The starting design is an 89-residue, three-helix minibinder set against A-kinase anchor protein 18. Its first helix supplies most of the interface, spanning target helices and strands. The second adds mainly polar contacts, and the third lies along a long target helix.

Target sequence: DIPQVNSKRSKENELIKSDQIKKRKKKKDYQPNYFLSIPITNKKITGGIKILQNAIIQQDERLAKAMVGDGSFHITLLVMQLLNEDEVNIGIDALLELKPSIEEILKGKHLVLPFQGIDTFGSQVGFVKLAEGEHIKPLLEIAEAAKRTFQEKGILAGENRSFKPHLTFMKLSKAPVLRKKGVKKIEPGLYEKFINHRFGEEMFYRIDLCSMLKEKRSDGYYHCESSVVIGEKDGGEPEDAELVRLSKRLVENAVLKAVQQYLEETQNKKQPGEGNAVKTEEADGNGSDNNRK

Starting binder sequence: MTDEELFERLLEQFKQSLQAIALDYLRARRDGVSADEAFAALVRDVEEALRGNARRARRLSPGYQADLLRIHEFRAEILEEMVREMERQ

Predicted structure:
Amino acid sequence: DIPQVNSKRSKENELIKSDQIKKRKKKKDYQPNYFLSIPITNKKITGGIKILQNAIIQQDERLAKAMVGDGSFHITLLVMQLLNEDEVNIGIDALLELKPSIEEILKGKHLVLPFQGIDTFGSQVGFVKLAEGEHIKPLLEIAEAAKRTFQEKGILAGENRSFKPHLTFMKLSKAPVLRKKGVKKIEPGLYEKFINHRFGEEMFYRIDLCSMLKEKRSDGYYHCESSVVIGEKDGGEPEDAELVRLSKRLVENAVLKAVQQYLEETQNKKQPGEGNAVKTEEADGNGSDNNRK
Amino acid sequence: MTDEELFERLLEQFKQSLQAIALDYLRARRDGVSADEAFAALVRDVEEALRGNARRARRLSPGYQADLLRIHEFRAEILEEMVREMERQ
């Protein structure tokens, strides 16, 4: 006897109607404000990028304001529009549903992302390239699965865009004043020393649902609504996979302990200890609406 | 979706967030961030995750919402013990 069956059906009907409305407005009002982030935090990579950024700044100090900050390095897997709390909740649900799809694509193997070389988009965005290799096909499949999963939930996501994985280290748009000072393009000579540099490898271990617009965290990373951690691994895995498994075990144990303590306290209050008057919350009302298991 | 199913889903979403936060802590300590700095970040991030989870709990009927929020009352004790166990690893 689950009293909330009608609530579930009502929510699904609202999602269906929302899909039809968004489909009609898609091209007029689409402005992405959220994205799925694959964070890049390996110190070899981020340290190499800091060296690159400093070398560019030494050539032209005006470019300092165009640099992506430490803590913000990532690959964008998907961009999307989420306009209110309900849509953010749908995005969080979609991210959780994406996790098993990714695990099926990876089939128990880990995905390692090598970064080598520099390029630009339109001389406006400087990025470290994702090197070619066998990791490309699974990454593209993951991006397509992400796009499909979010679009099936009615979210405007990845509309009219191909997935081009890249690790941005500078954007001229971050410092509009540079245009007034005559800086209109990222000149290739600025990064020539790094054109073939091997920055390192990052294990694909996590996807975050991040806001483009909300205030960044104190460590420089984006405001994150939700995360999923990817992946058990097979075979000779780097030590990161052991940390992933440890983190899962420790959190599951901590949450289980908290749940068990709560249930034990609740049962004690409903049994002989109910005379312990908790004035704020349990003195009343648990019986009729509380469908405890 | 029943309230029971939604409750389990929100708990799983919360566990995923905590796992990401724990992983951040473990990687920071491996990379030489001091225990004090890493712990301060862990506490801050867990508090933000709890606030987000509380907002999302509004999707539940009042009884299930109260149950989810009461579990969070033990977070500090459990997470502090979790950190101590991680440091012993």

Every complex here is a computer model, and every binding outcome is predicted from it, not measured. Each variant makes replacements in the running best, initially the starting binder.

What does Q16T+R70I do? Binder Gln16 rests against target Lys99 and Val228 and hydrogen-bonds to the Val229 backbone. Binder Arg70 touches target Tyr262, near the like-charged Lys269.

Result: The variant underperforms in silico and is dropped. The binder sits differently, with Thr16 lacking a steady partner and Ile70 meeting target Lys43, Lys44 and Leu243. Threonine may be too short for the backbone hydrogen bond, though either replacement could be responsible.

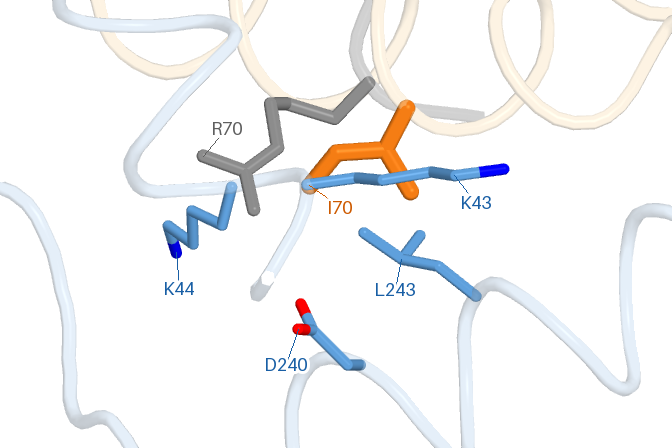
R70I near target Lys43, Lys44 and Leu243, with the old binder overlaid on the new pose (old side chain gray, new orange, target blue). These views use one predicted model apiece and draw its polar contacts as dashes; the text goes by what most predictions agree on, which may be fewer bonds.

How does M1W fare? Binder Met1 has no lasting contact with the target.

Result: The predicted effect is positive, and M1W enters the running best. The binder shifts, and Trp1 lies against target Asp93. Its broad ring probably offers a packing surface that flexible methionine did not.

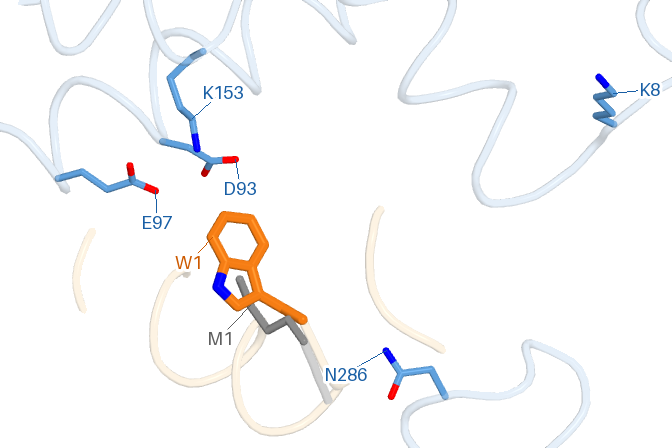
M1W with target Asp93, Glu97 and Lys153.

What follows from G63L? Binder Gly63, in the third helix, has no steady target partner.

Result: By the model, this variant is far less likely to bind, and it is discarded. Leu63 finds no partner either, while the binder moves and its Leu26 and Arg59 lose their packing on target Ser247 and Asn89, respectively. Local contacts do not explain so large a drop.

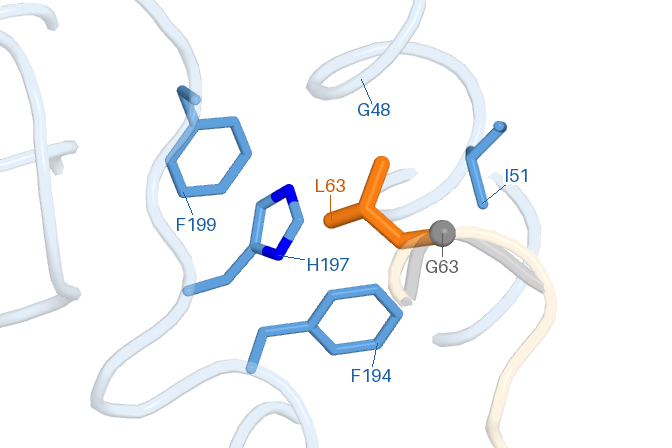
G63L, overlaid on the new pose, near target Ile51, Phe194 and Phe199.

What happens with R59S? Binder Arg59, in the second helix, touches target Asn89 and forms a salt bridge with Asp93.

Result: The predicted effect is negative, so arginine stays. Ser59 holds neither contact, and the shifted binder also loses a salt bridge between its Arg30 and target Glu239. Serine presumably lacks the reach and charge this acidic site favors.

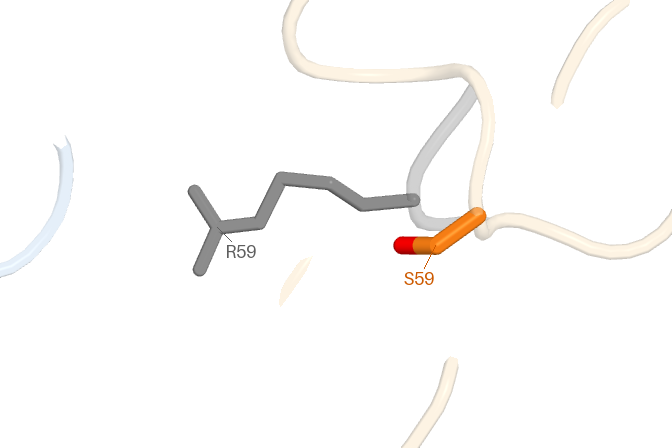
R59S, overlaid on the new pose, with no target residue close enough to draw.

How does P62I+E85K compare? In the binder's third helix, Pro62 makes no steady contact, while Glu85 leans on target Leu250.

Result: The pair is far inferior by the score and is set aside. In a different binding pose, Ile62 grazes target Arg217 and Lys85 meets target Val255. Losing a helix-starting proline or reversing a charge could each disturb the arrangement.

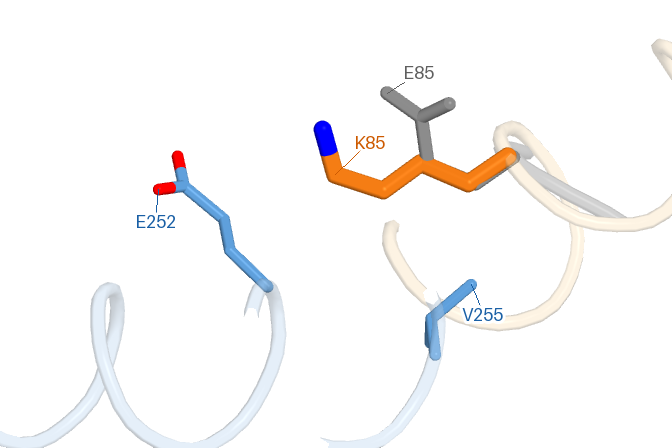
E85K, overlaid on the new pose, with target Glu252 and Val255.

What comes of E48K+I71L? Binder Glu48 only brushes target His223, as binder Ile71 does target Ala258.

Result: This variant underperforms the running best in silico. Lys48 has no stable contact and Leu71 just reaches target Leu250. The binder slides, separating its Lys15 from target Val251 and Glu252 and its Leu23 from target Tyr205, so the cost may arise along the first helix.

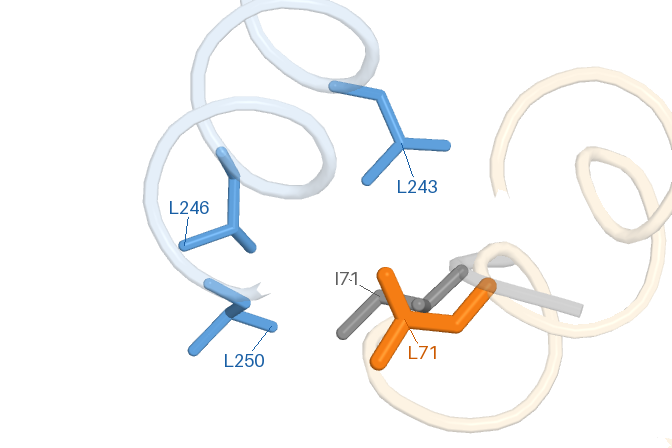
I71L, overlaid on the new pose, with target Leu243, Leu246 and Leu250.

What about D3E+F74R? Binder Asp3 has no regular partner, while binder Phe74 nestles against target Ala258, Gln261, Tyr262 and Glu265.

Result: The variant is superior by the score, and both replacements join M1W. Glu3 remains unengaged, Arg74 hydrogen-bonds to target Gln261, and a shift takes binder Arg70 off target Tyr262. A polar side chain may suit this partly polar patch, but neither replacement can be credited alone.

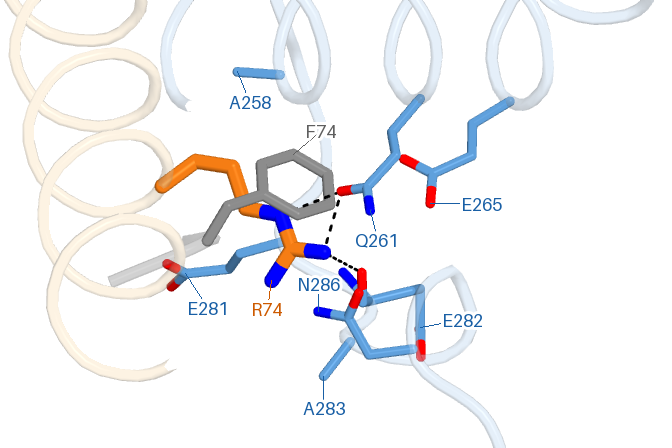
F74R with target Ala258, Gln261 and Glu265.

What does Q19I+G63E change? Binder Gln19 fits against target Val229, Ser247 and Lys248 and hydrogen-bonds to Glu232 and Ser247. Binder Gly63 still lacks a steady contact.

Result: The predicted effect is strongly negative, and the pair is rejected. Ile19 touches target Val229, Lys248 and Val251, Glu63 engages nothing steadily, and the displaced binder trades Arg59 for Arg9 in its salt bridge to target Asp93. Losing glutamine's hydrogen bonds is a plausible cause, though not an isolated one.

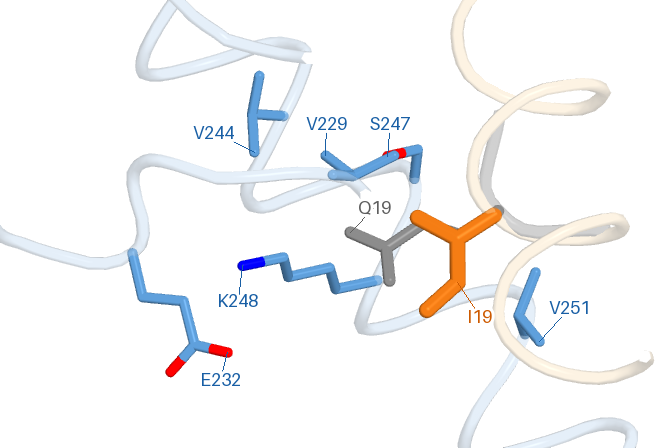
Q19I among target Val229, Glu232, Ser247 and Lys248.

How does L23W+D31W perform? Binder Leu23 sits against target Tyr205, Leu243 and Val244, and binder Asp31 against target Lys43.

Result: Binding is less likely, by the model, and neither is kept. Trp23 retains leucine's partners, adds target Arg206 and Asp240, and hydrogen-bonds to Tyr205, while Trp31 still meets Lys43. However, binder Gln13 and Gln19 lose hydrogen bonds to target Asp93 and Glu232, respectively. The added bulk may lever the first helix out of position.

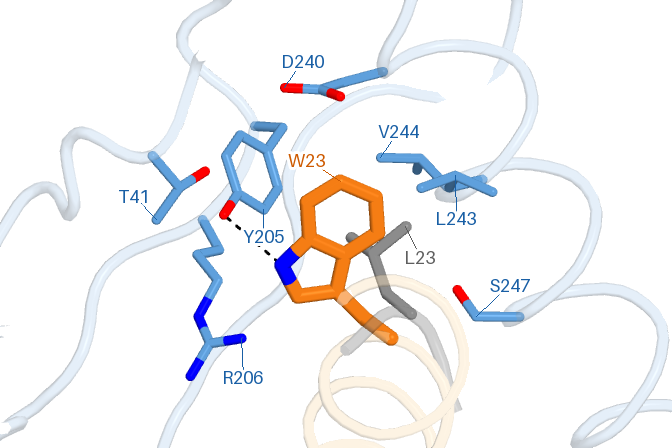
L23W with target Tyr205, Arg206, Asp240, Leu243 and Val244.

Where does K15S+Q19E lead? Binder Lys15 forms a salt bridge with target Glu252, and binder Gln19 hydrogen-bonds to target Glu232 and Ser247.

Result: The variant is inferior by the score, so the running best stands. Ser15 merely skims target Val251 and Val255. Glu19 gains a salt bridge to target Lys248 but loses both hydrogen bonds, and binder Gln13 slips off target Asp93 and Leu96. The new charge pair apparently cannot repay these losses.

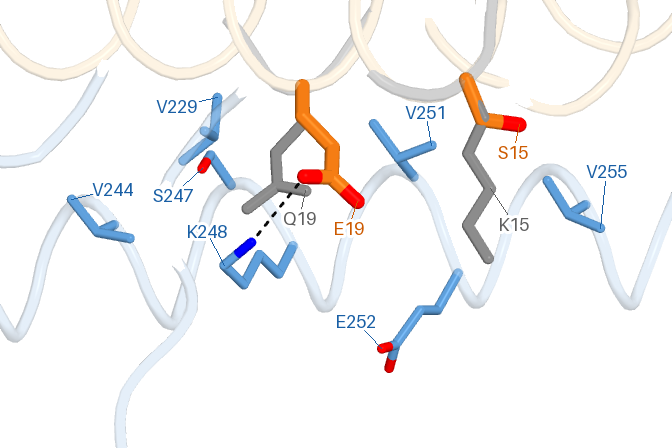
K15S+Q19E with target Ser247, Lys248, Val251, Glu252 and Val255.

What is the effect of R59N? Binder Arg59 again starts against target Asn89, paired by charge with Asp93.

Result: Asparagine underperforms arginine in silico and is not adopted. Asn59 makes no lasting contact. Binder Arg56 picks up a salt bridge to target Asp93, but binder Gln13 loses its hydrogen bond there. As with serine, a shorter, neutral side chain seems unable to anchor this site.

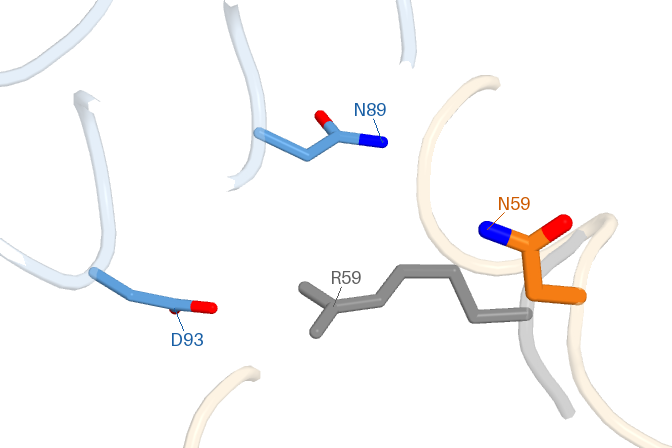
R59N with target Asn89 and Asp93.

How does G63E+R75A turn out? Binder Gly63 has no consistent contact, and binder Arg75 lies on target Val255.

Result: The variant outperforms the running best in silico, and both replacements are carried forward. Glu63 stays unengaged, Ala75 keeps the Val255 contact, and binder Asp67 and Arg70 settle onto target Tyr262, Asp67 with a hydrogen bond. A small nonpolar residue facing valine may let the helices fit better, although Glu63 could contribute. Its presence here also points to Q19I as the likelier liability in the earlier pairing.

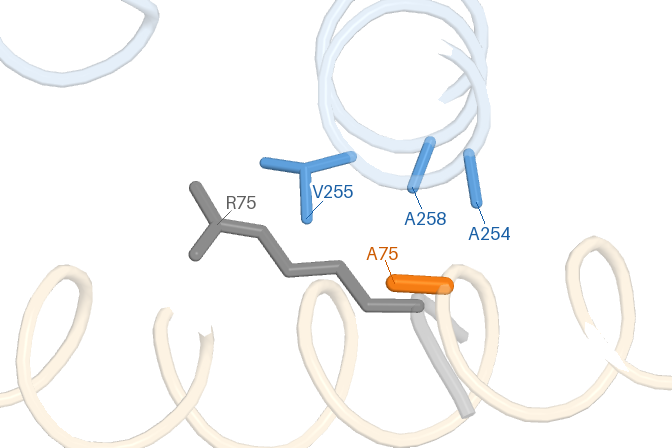
R75A with target Ala254, Val255 and Ala258.

What does E48D+R74T bring? Binder Glu48 lightly touches target His223, while binder Arg74 contacts target Ala258 and hydrogen-bonds to Gln261.

Result: The predicted effect is about neutral, leaving the running best unchanged. Asp48 has no steady partner, and Thr74 keeps only Ala258. This suggests that the hydrogen bond to target Gln261 is dispensable.

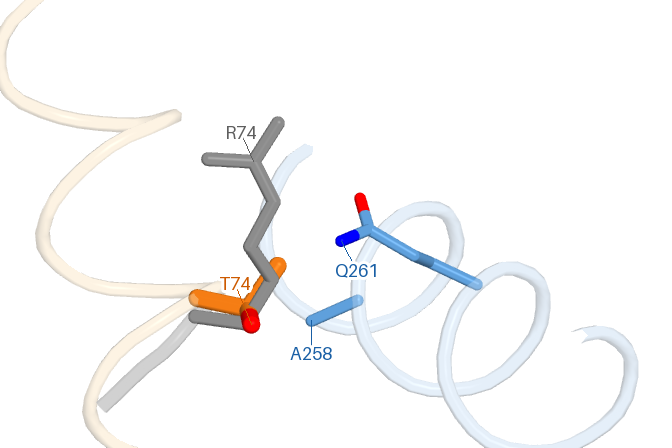
R74T with target Ala258 and Gln261.

What happens under I71L+M82F? Binder Ile71 touches target Val259 and Tyr262, and binder Met82 covers target Leu250, Asn253 and Ala254.

Result: The variant is roughly level by the score and is not retained. Leu71 meets target Ala258 and Val259, and Phe82 keeps methionine's partners. This stretch appears to accept more than one hydrophobic shape.

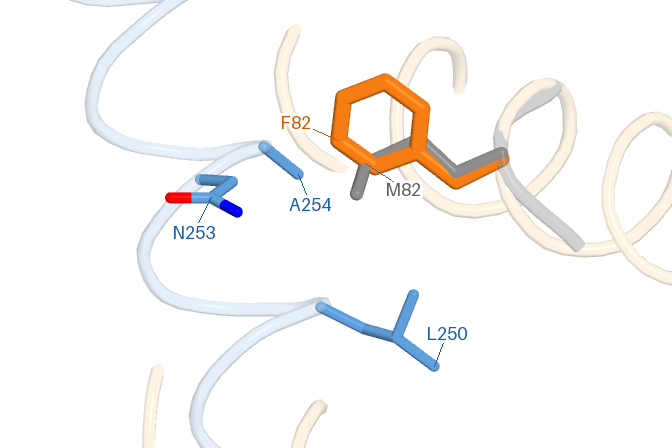
M82F with target Leu250, Asn253 and Ala254.

The overall best design is M1W+D3E+G63E+F74R+R75A. It far outperforms the start in silico, and its interface is predicted with confidence.

Final binder sequence: WTEEELFERLLEQFKQSLQAIALDYLRARRDGVSADEAFAALVRDVEEALRGNARRARRLSPEYQADLLRIHERAAEILEEMVREMERQ

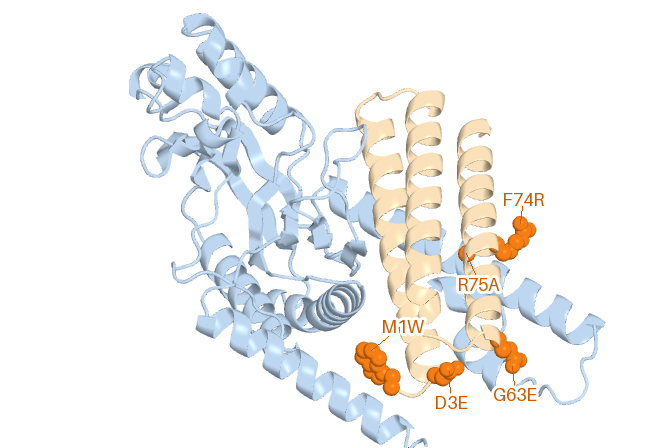
The final complex, with the target pale blue, the binder pale orange and side chains that differ from the start as orange spheres.

For this target, the predictions favor a first helix that combines polar anchors with moderately sized hydrophobic residues. Binder Gln13, Gln16 and Gln19 hydrogen-bond to target Asp93, the Val229 backbone, and Glu232 and Ser247, respectively. Binder Leu23 and Leu26 cover the patch around target Leu243. Nearby, binder Asp24 pairs with target Arg206, and binder Arg27 and Arg30 with target Asp240, though no variant replaces these charges.

Around target Asp93, the models prefer tryptophan at binder position 1 and a long, positive arginine at 59, both supported by single replacements. Along the target helix from Leu250 to Tyr262, they favor a largely nonpolar binder face, including Ala75 (introduced with Glu63), with some latitude at 71, 74 and 82. They argue against leucine at 63 and short neutral residues at 59. Less certainly, because the evidence comes from paired replacements, they also disfavor giving up Gln16 or Gln19, placing tryptophans at 23 and 31, and the combinations P62I+E85K and E48K+I71L.